# Swapping side chains on an antibody against a response regulator

The surface covered by our starting antibody ran along the target's first helix and the loop after it, reaching onto a neighboring helix and a strand near the C-terminus. The target came from a Terrabacteria response regulator, a family that pairs a CheY-like receiver with a winged-helix DNA-binding domain, and may represent only one domain.

Here is the target: MEFELLAVLAAGSGEAISRSTLLKKVWGYDGNGDTRLVNVHIQRLRAKVEDDPEKPQIIVTVRGIGYKFVTPSPLSGQTA

And here is the starting antibody Fv: VH: DVQLQESGPGLVKPSQSLSLTCTVTGYSITQYQFQNWIRQFPGNKLEWMGYIFVIGYTAYNPSLKSRISITRDTSKNQFFLQLNSVTTEDTATYYCAIMDGAEWYWGQGTLVTVSA VL: DIVLTQSPTIMSVSPGEKVTLTCSASSSVSSNFLYWYQQKPGSSPKVWIYSASKLASGVPARFSGSGSGTSYSLTISSMEAEDAASYFCLQVDVGLWTFGGGTKLELK

Computed backbone of the complex, before any changes:
Amino acid sequence: MEFELLAVLAAGSGEAISRSTLLKKVWGYDGNGDTRLVNVHIQRLRAKVEDDPEKPQIIVTVRGIGYKFVTPSPLSGQTA
Amino acid sequence: DVQLQESGPGLVKPSQSLSLTCTVTGYSITQYQFQNWIRQFPGNKLEWMGYIFVIGYTAYNPSLKSRISITRDTSKNQFFLQLNSVTTEDTATYYCAIMDGAEWYWGQGTLVTVSA
Amino acid sequence: DIVLTQSPTIMSVSPGEKVTLTCSASSSVSSNFLYWYQQKPGSSPKVWIYSASKLASGVPARFSGSGSGTSYSLTISSMEAEDAASYFCLQVDVGLWTFGGGTKLELK
Repeated sequence: MEFELLAVLAAGSGEAISRSTLLKKVWGYDGNGDTRLVNVHIQRLRAKVEDDPEKPQIIVTVRGIGYKFVTPSPLSGQTA
Repeated sequence: DVQLQESGPGLVKPSQSLSLTCTVTGYSITQYQFQNWIRQFPGNKLEWMGYIFVIGYTAYNPSLKSRISITRDTSKNQFFLQLNSVTTEDTATYYCAIMDGAEWYWGQGTLVTVSA
Repeated sequence: DIVLTQSPTIMSVSPGEKVTLTCSASSSVSSNFLYWYQQKPGSSPKVWIYSASKLASGVPARFSGSGSGTSYSLTISSMEAEDAASYFCLQVDVGLWTFGGGTKLELK
């Protein structure tokens, strides 16, 4: 479940995705799902992937909209 | 320059396994990217085969799910496709591709022919 | 299981004419998850438009994308010779990503 949530966020091209869209894409709800379910799973996901879940840098809240994925990768010009 | 290069046999016999390697240069693969395999059939149709992602999480096209395996080795900057029990219908150009946010990087593709 | 339909398979257009390519989805797709690719013969596909309407880096301003739900389009305001290529739409969703069948755009 958390990995599916992360995959949807990462496929969103760095754009914020609403909680209702996340409910639909990840849990299959079509309208009346509890958006607080998304917040619980975001919290669990941050605990798994963030260096500091209290200061998230990968799974970022966009207030009033939802959540977005910020790639932690270095600049694309980095050589191996 | 980012480069992805597919390598592996160009000819495979029916019922055998197809194994391909994607070698990435100029760019470090991480678990925060989708490392994909995509194939293009004669007649131009594209098919997403699957990806590997965070902590080895994989997603596969349901039509391939019993036959496909995608793995990676970040220390070698490579990821891999294995497709088992091939038939002539698996003849295609195989691409490796990485999705990193809005950015996509594609290999040049390698033709794999399945023939007796 | 979302099916993306692109028609016609081939389109011939004179230089300077406006081009509209369409992609129809069998069920609703969020625009965040809709891509367009350009592919020239002998080359791999290139991302052309992402999030339905946003141009990839280096894409000329004459290109635009629009749409929502089940109907999406790619528009070229004035056809140029270098625009002759095949164009594919792609939707990305958890567990199943789907390409459209493509439209080959030819210069008349």

The structures were all modeled, so take every effect on binding as a prediction rather than a measurement. H: and L: mark the heavy and light chains, each numbered sequentially, and residues without a prefix belong to the target. Each mutant was built on the running best and compared with it.

## H:Y32W

We begin in CDR-H1, where H:Tyr32 lay against Phe69 and Pro72 and was swapped for tryptophan. By the model's reckoning, this mutant was a stronger binder than the starting design, and it became the running best. The indole kept those partners and also reached Val49 and Ile58. Its broader face probably covered more of this hydrophobic patch.

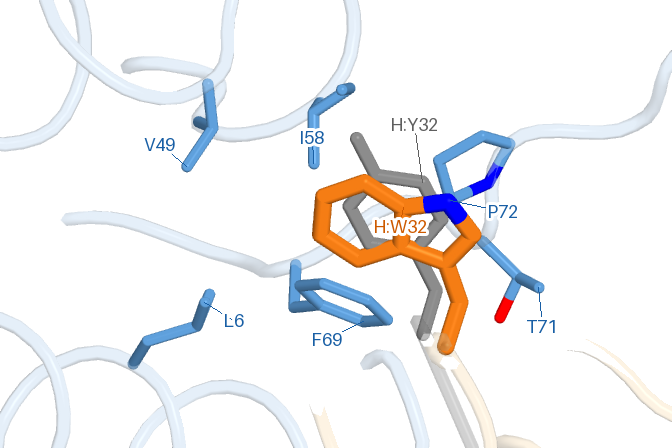
H:Y32W beside Val49, Ile58, Phe69 and Pro72, with the old side chain gray, the new one orange and target residues blue. Throughout, dashed lines are the polar contacts of just the one model drawn; only those that persist from model to model count as bonds in the text.

## L:D93G

In CDR-L3, L:Asp93 rested on Lys25 and formed a salt bridge with it. The predicted consequence of a swap to glycine was preserved binding, so the running best stood. Glycine only grazed the lysine. Why would losing a salt bridge cost so little? Perhaps because pairing charges at a surface barely repays the cost of pulling them from water.

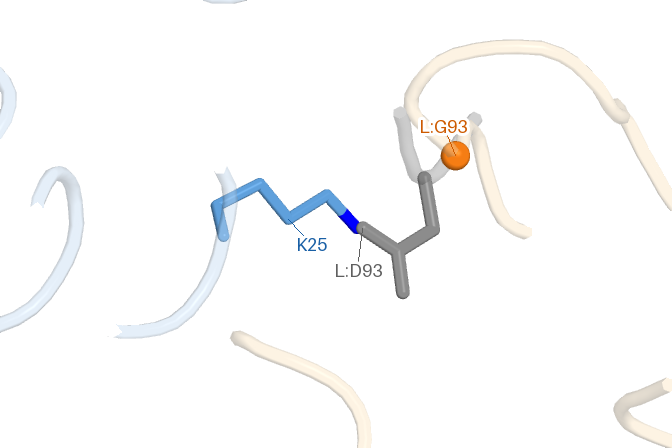
L:D93G beside Lys25.

## H:F53L/L:S30R

H:Phe53, in CDR-H2, sat on Leu6, Ala7 and Ala10 of the first helix, while L:Ser30, in CDR-L1, brushed Thr21 and Lys25. With leucine and arginine in their places, the mutant was predicted to bind far less tightly, and it was dropped. It could not be placed reliably on the target, leaving no contacts to interpret. Losing the ring or putting a positive charge near Lys25 might have hurt, but we could not separate the two.

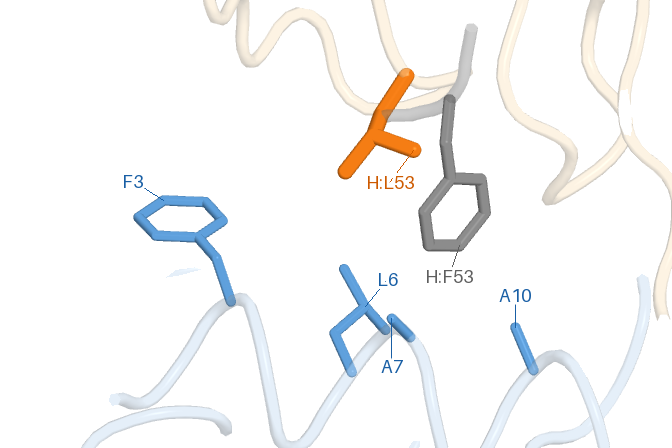
H:F53L with Phe3, Leu6, Ala7 and Ala10.

## L:Y50F

The framework residue L:Tyr50 leaned on Ser13, and this swap removed its hydroxyl. The antibody's modeled hold stayed about the same, and tyrosine was retained. Phenylalanine met Ser13 too, suggesting that the hydroxyl added little.

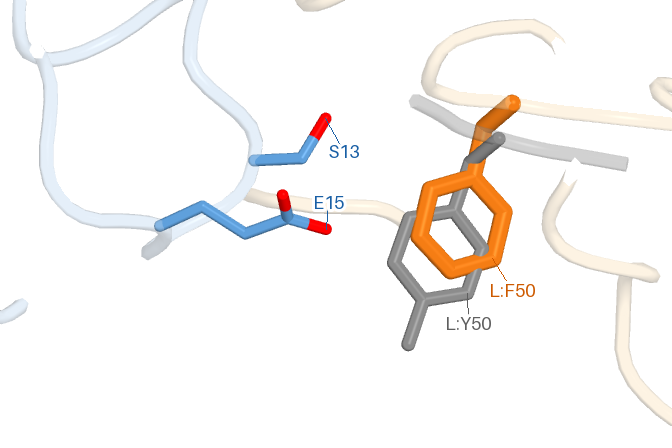
L:Y50F near Ser13 and Glu15.

## H:I55F

Back in CDR-H2, H:Ile55 touched Phe3 and was swapped for phenylalanine. Set against the running best, the mutant ranked higher for predicted binding and took its place. The partner was still Phe3, so the contacts alone did not explain the gain. Plausibly, an aromatic ring fitted that phenylalanine better than a branched side chain had.

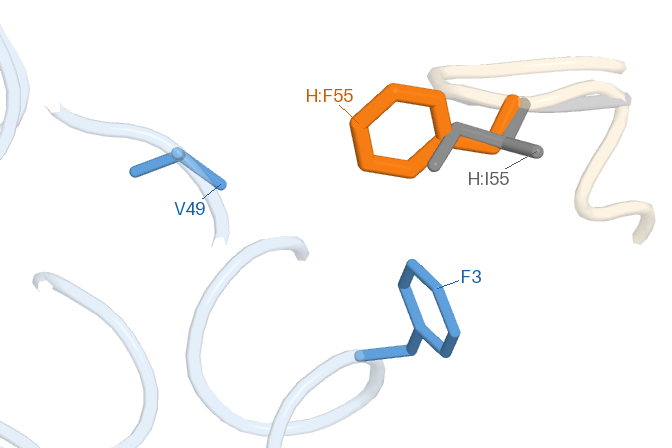
H:I55F with Phe3 and Val49.

## L:Y35D

L:Tyr35, in CDR-L1, hydrogen-bonded to Ser13 and the backbone of Ala11. With aspartate installed, the antibody was predicted to be an equivalent binder, and the swap was not kept. The shorter side chain made no lasting contact with the target. Those hydrogen bonds apparently contributed little overall, perhaps because water could replace them.

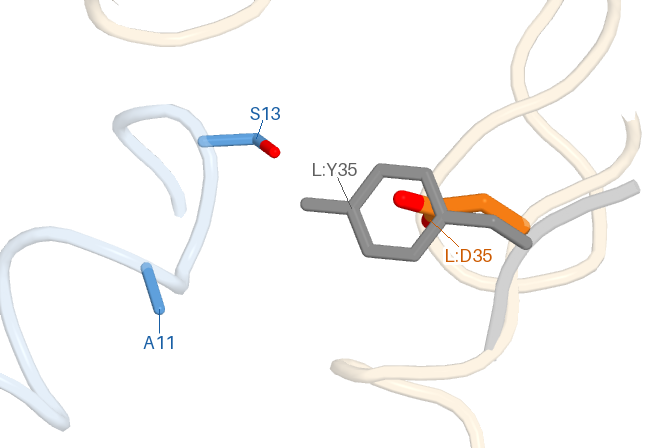
L:Y35D near Ala11 and Ser13.

## H:G101H

In CDR-H3, H:Gly101 just skimmed Ser13 and was swapped for histidine. The model reckoned this mutant as good a binder as the running best, which stayed unchanged. Yet histidine nestled against Ser13, Gly14, Phe69 and Thr71 and hydrogen-bonded to the Phe69 backbone. The cost of burying a polar ring may have canceled the benefit.

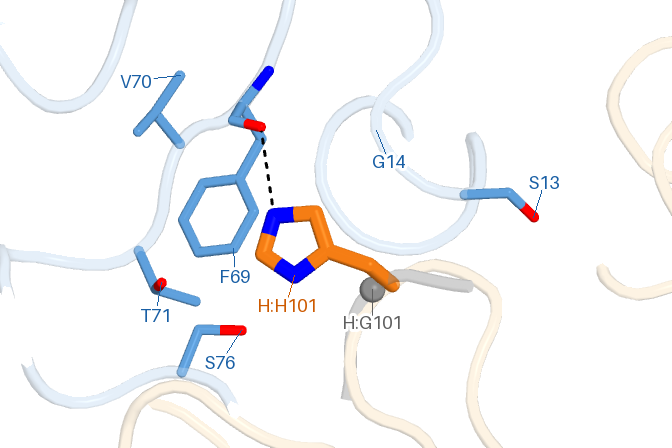
H:G101H among Ser13, Gly14, Phe69 and Thr71.

## L:S51H

Another histidine replaced L:Ser51, a CDR-L2 residue in marginal contact with Glu15. The computed consequence was essentially unchanged binding, so serine stayed. The ring settled against Ser13 and Glu15, and the H:Gly101 backbone gained a hydrogen bond to Ser13. However, L:Tyr50 lost its packing on Ser13, as did L:Lys54 on Glu15. It looked like an even trade.

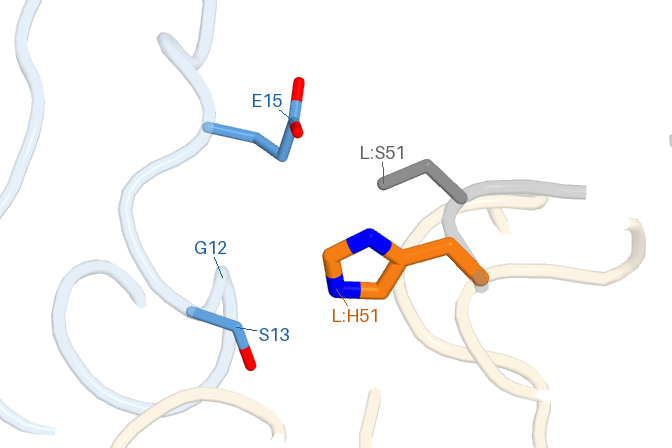
L:S51H with Gly12, Ser13 and Glu15.

## L:F33V/L:D93T

L:Phe33, in CDR-L1, lay among Val8, Ala11, Gly12, Ile17 and Lys25, and L:Asp93 paired with that same lysine. They became valine and threonine. This mutant was predicted to bind less tightly than the running best and was set aside.

Valine scarcely reached Ala11 and Lys25, and threonine had no stable partner. New hydrogen bonds joined the L:Asn32 backbone to Ser13 and L:Ser51 to Glu15, while L:Tyr50 and L:Lys54 lost packing. Since L:D93G had been tolerated, the missing ring was the likelier cause, although neither swap was tested alone.

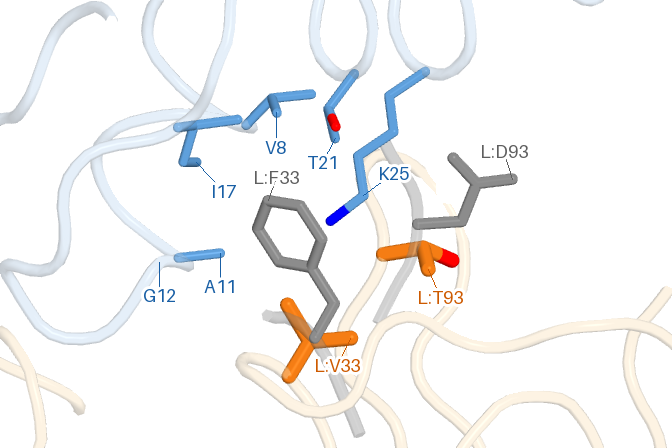
L:F33V/L:D93T with Val8, Ala11, Gly12, Ile17 and Lys25.

## H:S28F

H:Ser28, in CDR-H1, grazed Gln78 in the target's C-terminal tail. With phenylalanine there, the predicted grip held level, and the running best remained. The ring only brushed Leu75, and elsewhere L:Tyr50 slipped off Ser13. The tail probably offered no pocket for the added bulk.

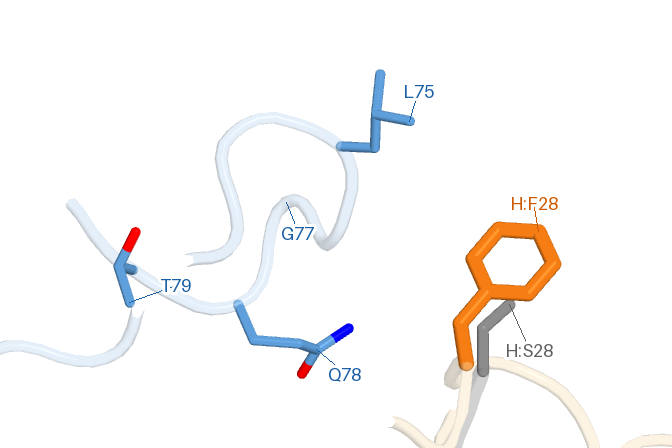
H:S28F near Leu75 and Gln78.

## H:F53I

Next, H:Phe53 was swapped on its own, with isoleucine replacing the ring that covered Leu6, Ala7 and Ala10. Against the running best, the mutant ranked lower for predicted binding and was discarded. Isoleucine kept only a glancing contact with Ala10, though L:Asp93 gained packing on Lys25. Small alanines leave a shallow surface that a flat ring probably covers better, which would also fit the earlier leucine-containing mutant.

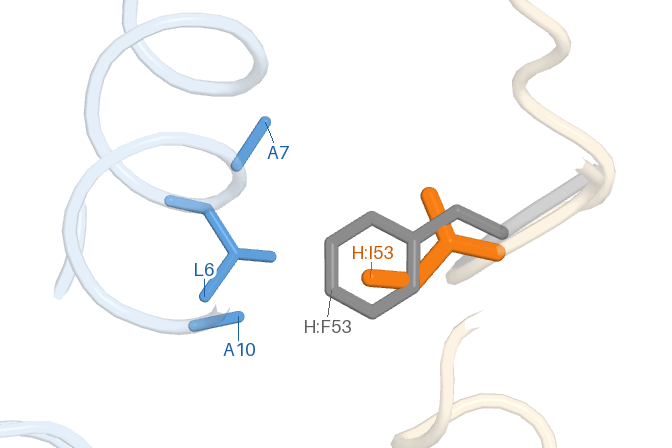
H:F53I with Leu6, Ala7 and Ala10.

## H:S28I

We return to H:Ser28 and its faint contact with Gln78. With isoleucine installed, the modeled antibody was an equivalent binder, and serine again stayed. Both the isoleucine and H:Thr30 now rested on Pro74. As with phenylalanine, a hydrophobic side chain seemed to earn little against this presumably flexible tail.

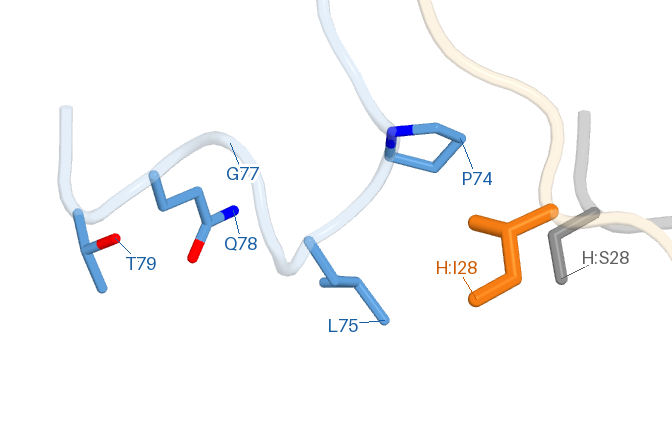
H:S28I near Pro74, Leu75 and Gln78.

## H:W32N/L:F33Y

H:Trp32, which covered Val49, Ile58, Phe69 and Pro72, became asparagine. Meanwhile L:Phe33, among Val8, Ala11, Gly12, Ile17 and Lys25, became tyrosine. By the model's reckoning, this was a far weaker binder, and we did not keep it.

Asparagine made no consistent contact, H:Phe55 lost Phe3, and L:Tyr50 lost Ser13. The new tyrosine retained its neighbors and added a hydrogen bond to the Val8 backbone. Uncovering the hydrophobic patch was the likely trouble, though this pair alone could not establish that.

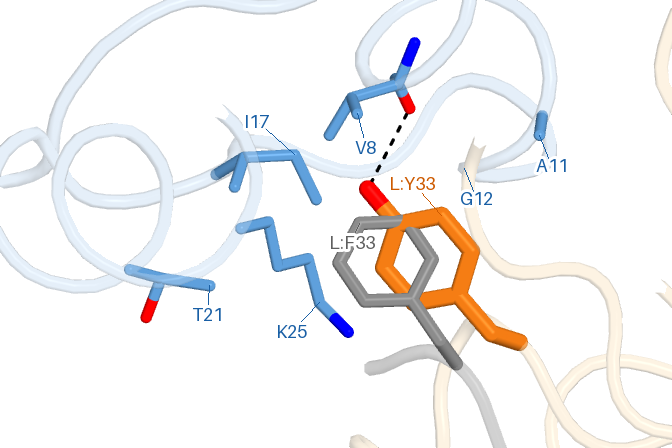
L:F33Y with Val8, Ala11, Gly12, Ile17 and Lys25.

## L:D93N

This swap neutralized L:Asp93, the salt-bridge partner of Lys25. The predicted consequence was preserved binding, and aspartate remained. Asparagine hydrogen-bonded to the lysine instead. Together with the glycine mutant, that suggested the charge was dispensable.

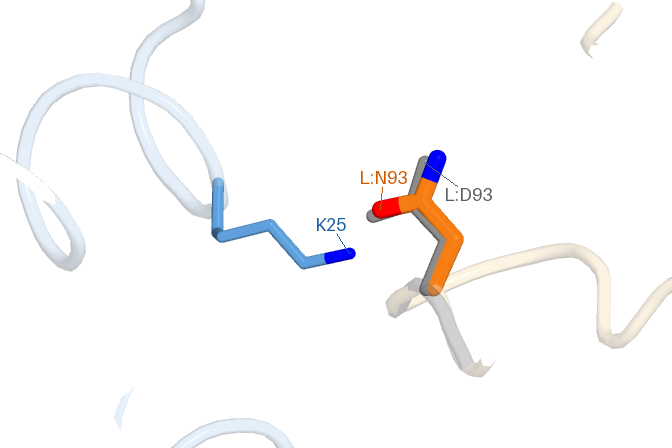
L:D93N beside Lys25.

## L:F33Y

Here tyrosine alone replaced L:Phe33 in its niche of Val8, Ala11, Gly12, Ile17 and Lys25. The mutant was predicted to bind more tightly and became the running best. The ring kept all its partners, while the hydroxyl hydrogen-bonded to the Val8 backbone, probably adding an anchor without sacrificing packing. That also pointed to H:W32N as the source of the earlier double mutant's large drop.

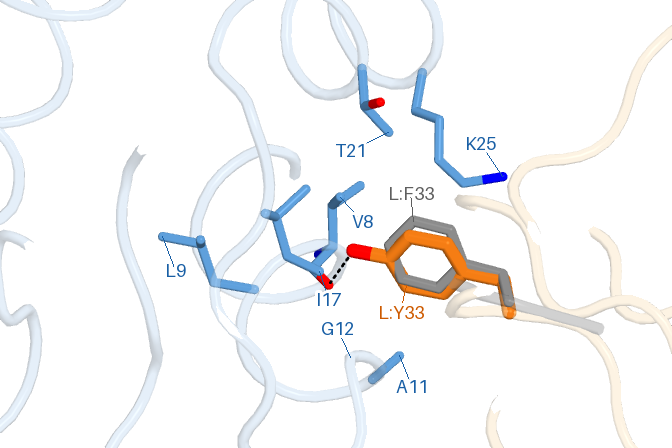
L:F33Y among Val8, Ala11, Gly12, Ile17, Thr21 and Lys25.

## L:Q91A

In CDR-L3, L:Gln91 made only slight contact with Lys25. Once it was trimmed to alanine, the computed hold was about the same, so glutamine was retained. Alanine had no persistent contact, but there had apparently been little to lose.

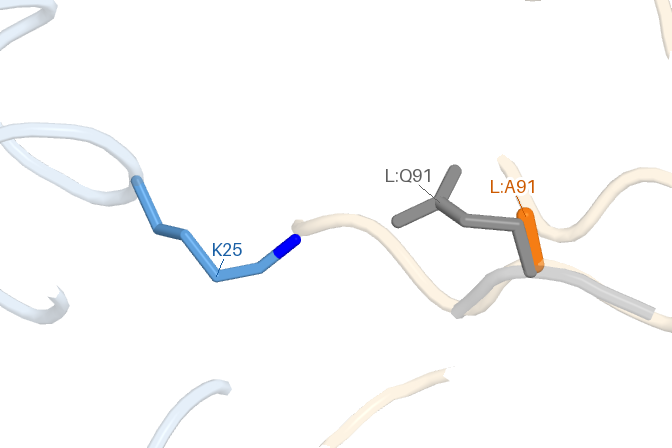
L:Q91A near Lys25.

## H:T30S/H:F34L

Both swaps lay in CDR-H1, where H:Thr30 had no regular target partner and H:Phe34 covered Ala7, Ala10 and Ala11. Compared with the running best, the serine and leucine mutant ranked higher for predicted binding, and both swaps were carried forward.

Serine likewise stayed clear of the target, and leucine kept Ala10 and Ala11. Now H:Tyr51 met Ala7, and H:Phe53 extended to Phe69. The smaller leucine may have let neighboring rings settle closer, but neither swap could be credited separately.

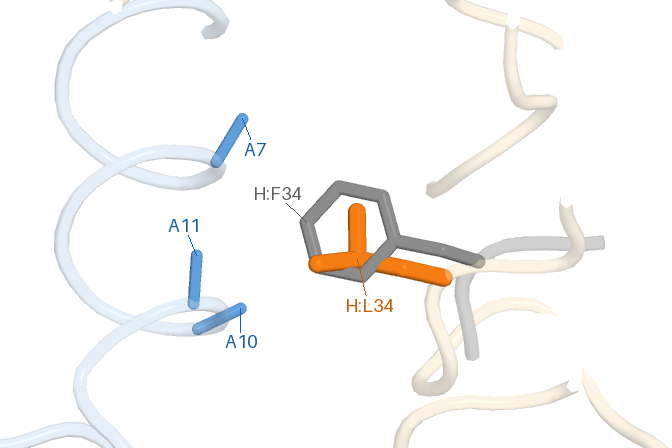
H:F34L with Ala7, Ala10 and Ala11.

## What the target asked of a binder

The best design combined H:T30S/H:Y32W/H:F34L/H:I55F/L:F33Y. Its predicted binding was far better than that of the starting antibody, with moderate confidence in the modeled interface.

Here is its sequence: VH: DVQLQESGPGLVKPSQSLSLTCTVTGYSISQWQLQNWIRQFPGNKLEWMGYIFVFGYTAYNPSLKSRISITRDTSKNQFFLQLNSVTTEDTATYYCAIMDGAEWYWGQGTLVTVSA VL: DIVLTQSPTIMSVSPGEKVTLTCSASSSVSSNYLYWYQQKPGSSPKVWIYSASKLASGVPARFSGSGSGTSYSLTISSMEAEDAASYFCLQVDVGLWTFGGGTKLELK

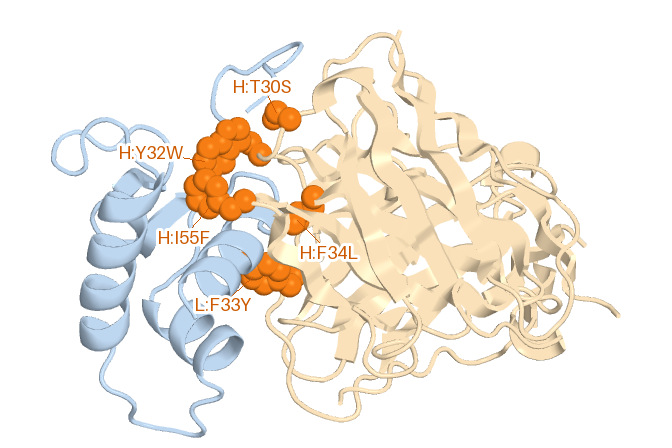
The final complex, with the target pale blue, the antibody pale orange and side chains that differ from the start as orange spheres.

So what did the predictions favor? Chiefly, well-placed aromatic rings on hydrophobic surface: H:Trp32 over Val49, Ile58, Phe69 and Pro72, H:Phe53 along Leu6, Ala7 and Ala10, and H:Phe55 against Phe3. On the light chain they favored L:Tyr33, which combined packing with a hydrogen bond to the Val8 backbone. Bigger was not always preferred, since H:Leu34 served over Ala10 and Ala11, at least alongside H:Ser30.

The predictions argued against giving up the rings at H:32, H:53 and probably L:33 for smaller side chains. They were largely indifferent to the Lys25 salt bridge, to polar contacts around Ser13 and Glu15, and to added bulk near the tail. What they rewarded was close coverage of the first helix and the hydrophobic patch beside it.